# An antibody Fv against a DUF6948 domain-containing protein

The target was a DUF6948 domain-containing protein from Paracoccaceae: MGDTAEKNKPVNFADPEWDGRLQIVLIRCYASGVHVGGLVRRDGREVVLANARRLWRWHTGGAGISLSEVSLTGIDRYRSRICAVVPKITLLDALEVIPMSDEAVASVMGAAVYKP

The starting Fv, numbered sequentially along each chain: VH: EVQLVQSGAEVKKPGASVKVSCKASGYTFTDHALYWVRQAPGQGLEWIGEIQPQLGFRNFNEKFKSRATLTVDTSTSTAYLELSSLRSEDTAVYYCAREEKSDYWGQGTLVTVSS VL: DIQMTQSPSSLSASVGDRVTITCKASQNVGSQVAWFQQKPGKAPKGLIYSASYLESGVPSRFSGSGSGTDFTLTISSLQPEDFATYYCQQYFSTIATFGQGTKVEIK

Folding the sequences together gives this model.
Amino acid sequence: MGDTAEKNKPVNFADPEWDGRLQIVLIRCYASGVHVGGLVRRDGREVVLANARRLWRWHTGGAGISLSEVSLTGIDRYRSRICAVVPKITLLDALEVIPMSDEAVASVMGAAVYKP
Amino acid sequence: EVQLVQSGAEVKKPGASVKVSCKASGYTFTDHALYWVRQAPGQGLEWIGEIQPQLGFRNFNEKFKSRATLTVDTSTSTAYLELSSLRSEDTAVYYCAREEKSDYWGQGTLVTVSS
Amino acid sequence: DIQMTQSPSSLSASVGDRVTITCKASQNVGSQVAWFQQKPGKAPKGLIYSASYLESGVPSRFSGSGSGTDFTLTISSLQPEDFATYYCQQYFSTIATFGQGTKVEIK
Repeated sequence: MGDTAEKNKPVNFADPEWDGRLQIVLIRCYASGVHVGGLVRRDGREVVLANARRLWRWHTGGAGISLSEVSLTGIDRYRSRICAVVPKITLLDALEVIPMSDEAVASVMGAAVYKP
Repeated sequence: EVQLVQSGAEVKKPGASVKVSCKASGYTFTDHALYWVRQAPGQGLEWIGEIQPQLGFRNFNEKFKSRATLTVDTSTSTAYLELSSLRSEDTAVYYCAREEKSDYWGQGTLVTVSS
Repeated sequence: DIQMTQSPSSLSASVGDRVTITCKASQNVGSQVAWFQQKPGKAPKGLIYSASYLESGVPSRFSGSGSGTDFTLTISSLQPEDFATYYCQQYFSTIATFGQGTKVEIK
């Protein structure tokens, strides 16, 4: 079967040493903002993310700012400001851990790098 | 200044593959996704897919997902579109474009598929 | 896929005319619509993003409006250099789609 689908396998967003199986989550913190990345570990309010991006500013596709909507349908890439990838970050006071839909992941991870 | 320079025109037979390159300059290559669009003669624009070079993250139009491969070479700041199992309806000008600022498009690459 | 239906498919207008092109999405796309201009033999050029925001360097006679399913590109006073084909695009979905285009001819 001459199928090119294998060449387009999903990229591991979480950890290059792993099989690419980390769940991608959106984390809202009390004081350190909003992050999207691969969930490595959670222990209470402590969350470790791989290949995380901070949402410096976000607008939803529906012109709002709801993080629930971000987790379902993503962001408007042209109005949002998404920081560069940090290979690993430990968040010390997470308030919300929200699984991301595949569409939302694609939206956020494809966004241009904002350099504040 | 930002530039996207594409490889030259190609003539292919049905069933063959084509690989179009898009060399970027004037910006940090890994900071922006690149996307591919094609335009058949006298027709409108058709989005093929995108790739984010920093993560290698890819999204595809389902129409092309089984036949299209998107890759990057970050050492040369070059993106590639490979389209296999070509058909006559794949005859088109293929463009690469930079995600954030849609003002930056390659010059286009004509791919002609004829028996 | 989300369909984008443009109207009209073509129009003729005089320099100085107000030109309006509409685009209707098959489902709610919020404000995630862009508008492009393409002249014969050239790559497309971005005009508007997020439904109503002008790209850098685009003349102020261009404006966009709309949200949800109905979107409009307006050229307030048509100029000779505005002869082109115009496309809307939704990028709400991970699979972006374009309208079929509107050809604007200058009399």

All structures and binding effects here were computed, and none was measured experimentally.

## CDR-L1 and the heavy-chain contacts

Were the binder to take on VL Q32→W, in CDR-L1, the predicted result would be a loss of binding. The glutamine lay against target G61 and D76, and tryptophan also reached T60, G74 and I75. Covering more surface did not help, perhaps because a bulky ring suits exposed backbone poorly.

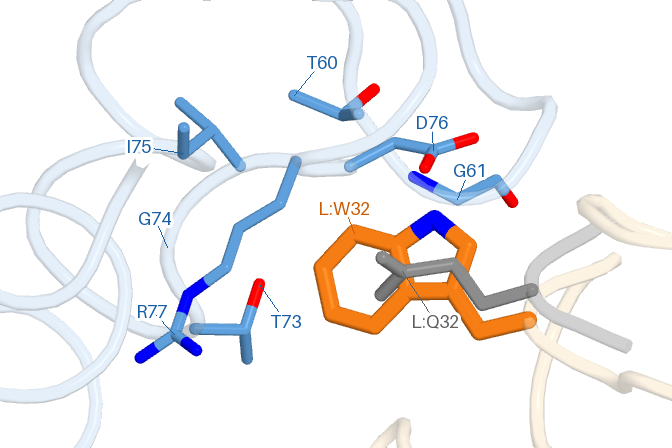
VL Q32→W near target T60, G61 and T73–R77, with the old side chain gray, the new one orange and target residues blue. Here and below, any dashes link polar atoms that lie close in one sampled model; the text follows the consensus of the predictions, so the two can differ.

Together, VH T28→I, L55→I and S102→A, one in each heavy-chain CDR, were predicted to be roughly binding-neutral. Isoleucine 55 kept the hydrophobic contacts with target V85 and M109 but lost F13. Position 28 still only grazed target K115, and 102 gave up a marginal contact with Y78.

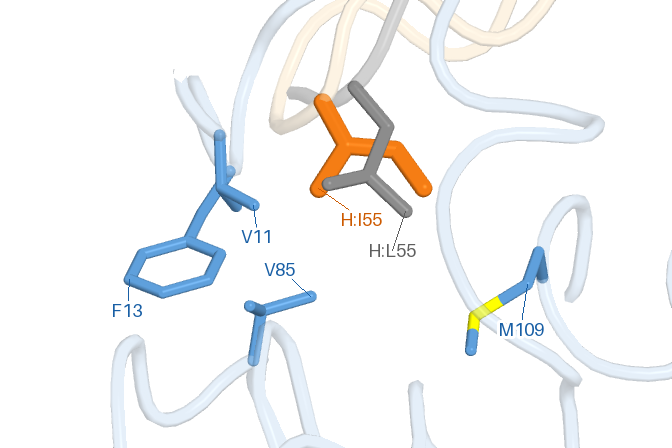
VH L55→I with target V11, F13, V85 and M109.

The mutant combining VH F57→I (CDR-H2), VH E100→Y (CDR-H3) and VL Y91→D (CDR-L3) roughly matched the current lead, still the starting design, in predicted binding. Residue 57 moved from target V105 and A106 to M109. The new tyrosine added target Y78 to its A112 contact, while the aspartate nearly let go of Y78, so gains and losses may have cancelled.

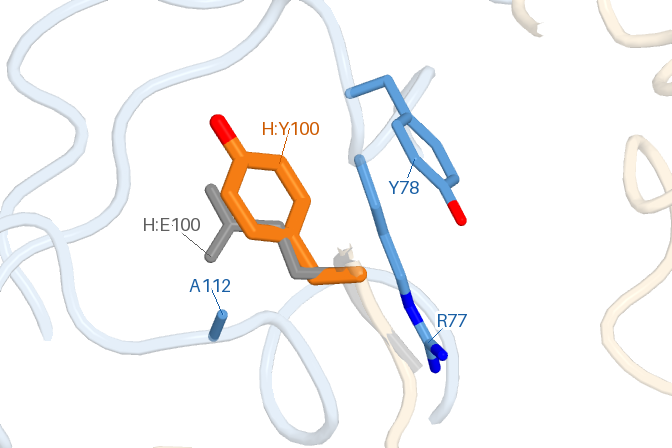
VH E100→Y with target R77, Y78 and A112.

With VL V29→L, in CDR-L1, the expected result was little change in binding. Either side chain only brushed target G61, leaving the extra carbon little to do.

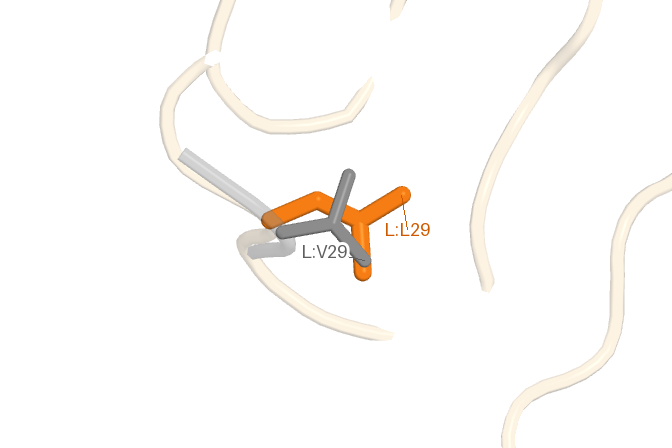
VL V29→L, with no target residue close enough to be drawn.

## CDR-H2 and the target helix

For this binder, VH F57→Y and N59→P with VL S93→D (CDR-L3) proved about neutral for modelled binding, although the pose shifted. Tyrosine kept A106 on the target helix and exchanged V105 for W18 and M109. Proline lost faint contacts with target R77 and A106, and the aspartate put a like charge near target E103.

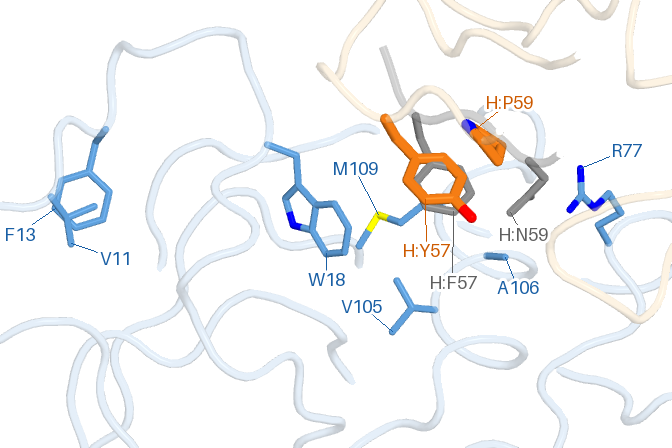
VH F57→Y and N59→P with target residues including W18, V105, A106 and M109.

The VH L55→D mutant's predicted binding paralleled that of the current lead. Aspartate gave up target V85 and M109 but stayed against F13, making a main-chain hydrogen bond to it, while VH Q52 bonded to the backbone of target A111. These polar contacts may have offset the lost hydrophobic ones.

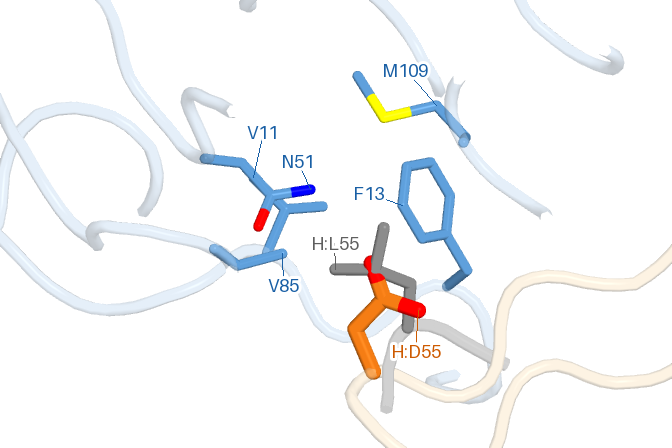
VH L55→D with target residues including F13, V85 and M109.

Were VH R58→W introduced, predicted binding would stay about the same. Arginine skimmed target N8, and tryptophan skimmed N8 and K9, suggesting that this position was too peripheral for its chemistry to matter.

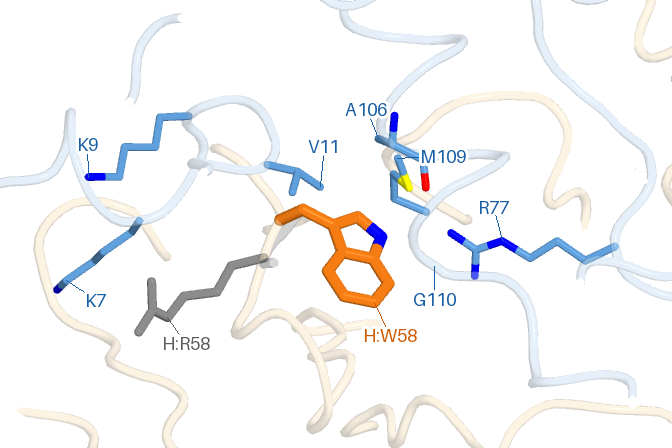
VH R58→W with target residues including K7, K9 and V11.

## VL and the target's T73–R79 stretch

The framework mutation VL Y49→V was computed to be roughly binding-neutral. The pose shifted, and valine rested against target Y78 as tyrosine had, so an aromatic ring seemed dispensable here.

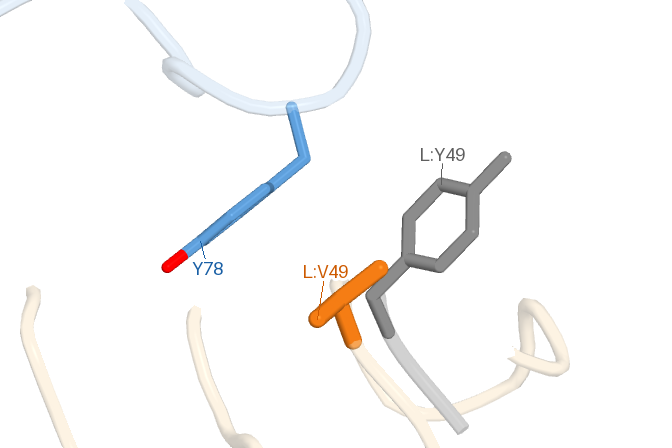
VL Y49→V with target Y78.

The VL F92→Y mutant, altered in CDR-L3, ran about level with the current lead in predicted binding. With its added hydroxyl, the ring traded target T73 for G61 but formed no hydrogen bond.

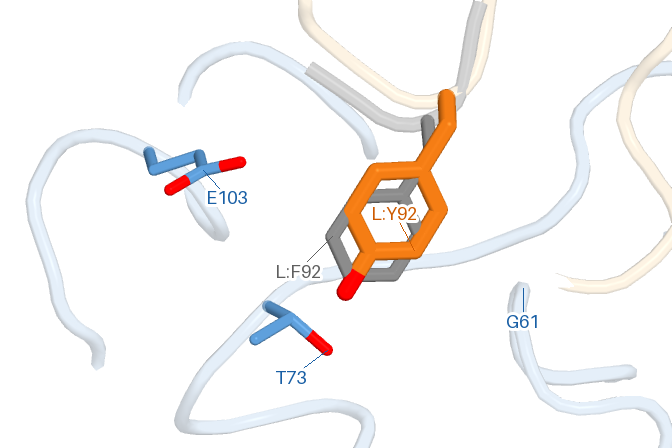
VL F92→Y with target G61, T73 and E103.

Were the binder to take on VL Q32→K, the predicted result would be improved binding. Lysine kept target G61, left D76 and hydrogen-bonded to the backbone of T73 and I75, while VL Y91 gained a bond to target D76. A flexible side chain ending in an amine can reach several backbone carbonyls, which probably explains why it succeeded where tryptophan had not. This mutant became the current lead.

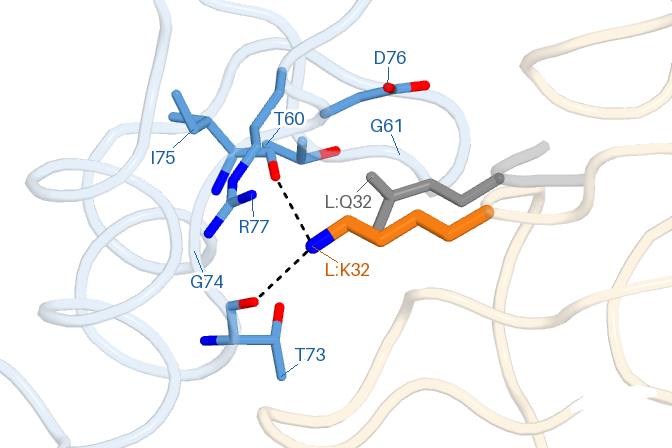
VL Q32→K with target T60, G61 and T73–R77.

In this background, VL Y49→W, Y53→W (CDR-L2) and S93→A together hindered predicted binding. The tryptophans still lay against target Y78 and R79, respectively, but the hydrogen bond from position 53 to R79 disappeared with the tyrosine. Alanine also lost a faint contact with target E103. The missing bond was a plausible cause, though it was not tested alone.

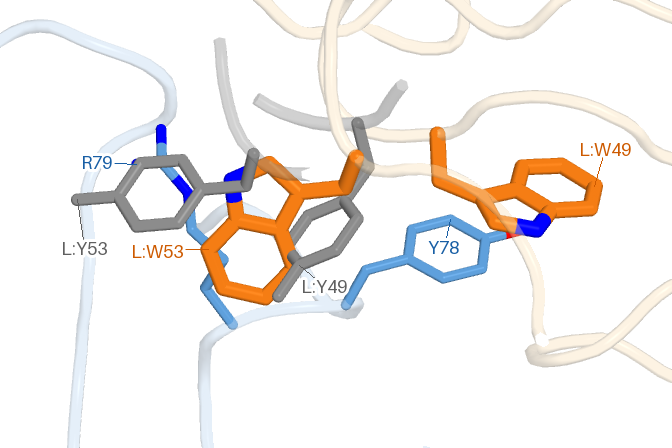
VL Y53→W and Y49→W with target Y78 and R79.

## The heavy-chain loops and CDR-L3

The mutant carrying VH F57→W, VH E100→G and VL S93→D outperformed the current lead in predicted binding and replaced it. Tryptophan held target A106 and M109 but lost G110, and residue 100 remained marginal to target Y78 and A112. VH E99 gained a hydrogen bond to Y78, perhaps because glycine next door freed the loop, while the aspartate again sat near the like-charged target E103. All three mutations were carried forward, but none could be credited individually.

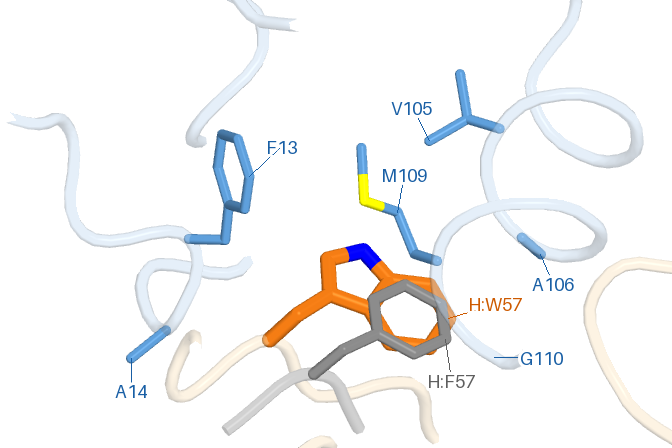
VH F57→W with target residues including V105, A106, M109 and G110.

Were VH Q54→G, VH W57→F and VL Y91→R added, the expected result would be weaker binding. Glycine in CDR-H2 abandoned target V85, whereas phenylalanine preserved the A106 and M109 contacts. Arginine lay against target Y78 and hydrogen-bonded to it, but the bond to D76 was lost. The pose also shifted, making the cause hard to assign.

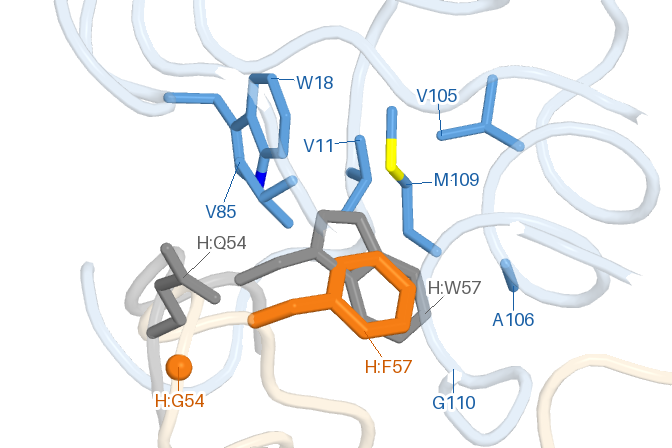
VH W57→F and Q54→G with target residues including V85, A106 and M109.

For this binder, VH A33→L, in CDR-H1, was predicted to hinder binding. Leucine pressed against target G110, which alanine had only grazed, and VH K101 gained contact with Y78. Those gains do not explain the loss, although crowding against the helix is possible.

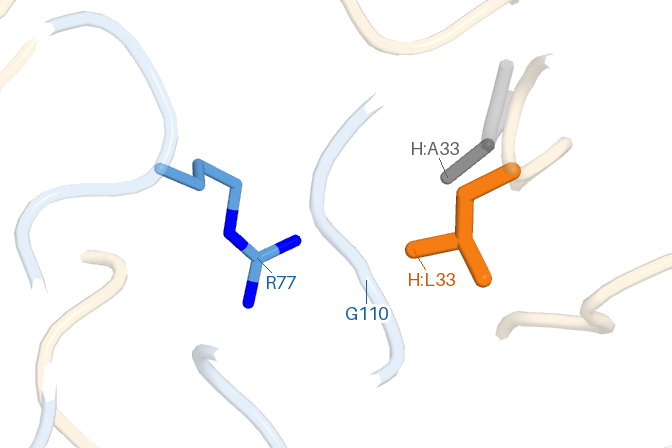
VH A33→L with target R77 and G110.

The mutant with VH G56→W (CDR-H2), VL Y49→W and VL D93→H underperformed the current lead in modelled binding. Residue 56 found no stable partner as either amino acid, and 49 stayed on target Y78. Histidine lay against target E103 and removed the like-charge pairing, but VH E99 lost its hydrogen bond and packing with Y78, which may have mattered more.

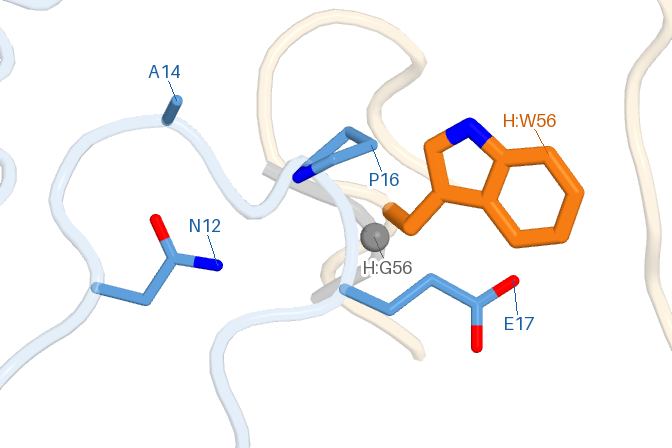
VH G56→W with target N12, A14, P16 and E17.

Were the binder to take on VH E50→D (CDR-H2), VL Y53→F and VL Y91→H, the predicted result would be a large loss of binding. The mutant could not be placed reliably on the target, so its contacts were unknown. The original residues had formed a salt bridge to target R77 and hydrogen bonds to R79 and D76, respectively. Shortening the acid and removing both hydroxyls may have disrupted all three.

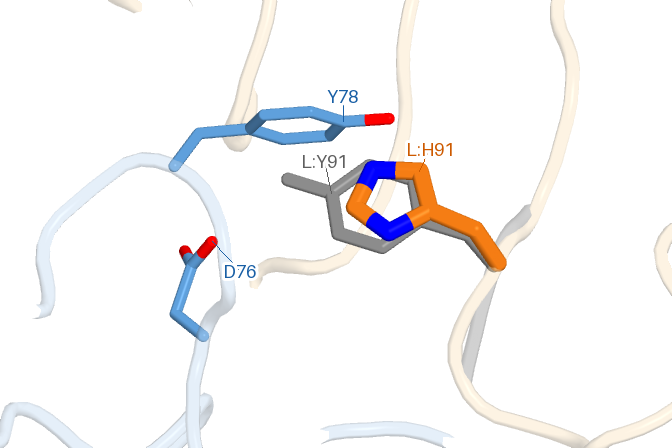
VL Y91→H, laid onto the earlier design's pose, with target D76 and Y78.

## What the target wants

The best design combined VL Q32→K and S93→D with VH F57→W and E100→G. Its interface was modelled confidently, and its predicted binding was far better than at the start.

Its sequence: VH: EVQLVQSGAEVKKPGASVKVSCKASGYTFTDHALYWVRQAPGQGLEWIGEIQPQLGWRNFNEKFKSRATLTVDTSTSTAYLELSSLRSEDTAVYYCAREGKSDYWGQGTLVTVSS VL: DIQMTQSPSSLSASVGDRVTITCKASQNVGSKVAWFQQKPGKAPKGLIYSASYLESGVPSRFSGSGSGTDFTLTISSLQPEDFATYYCQQYFDTIATFGQGTKVEIK

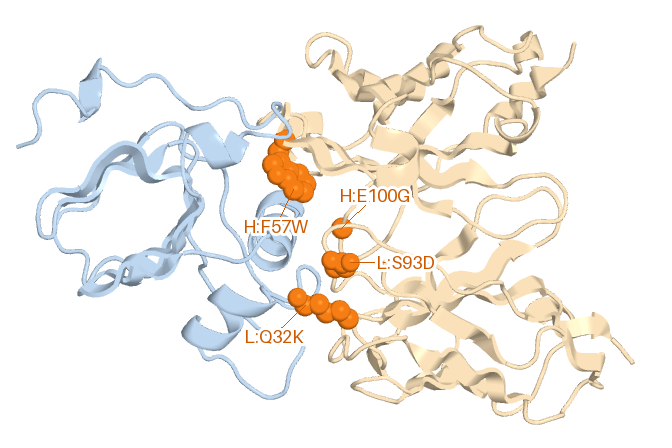
The final complex, with the target pale blue, the binder pale orange and side chains that differ from the start as orange spheres.

The predictions favored polar partners along the target's T73–R79 stretch. Lysine at VL 32, bonding to the target backbone, was the only gain traced to a single mutation. The acids VH E50 and E99 paired with target R77, and E99 also bonded to Y78. The hydroxyls of VL S50 and Y91 served target D76, and that of VL Y53 served R79.

Elsewhere, the favored design placed the hydrophobic VH L55 and W57 against target V85, A106 and M109, although both positions tolerated alternatives. VH D31, never varied, bonded to the backbone of target V113 and paired with K115.

The predictions argued against tryptophan at VL 32 and leucine at VH 33. Less certainly, since these came in combinations, they disfavored tryptophan at VL 49 and disturbing the bonds to target D76–R79. Extra contact alone was a poor guide, and well-placed hydrogen bonds appeared to count for more.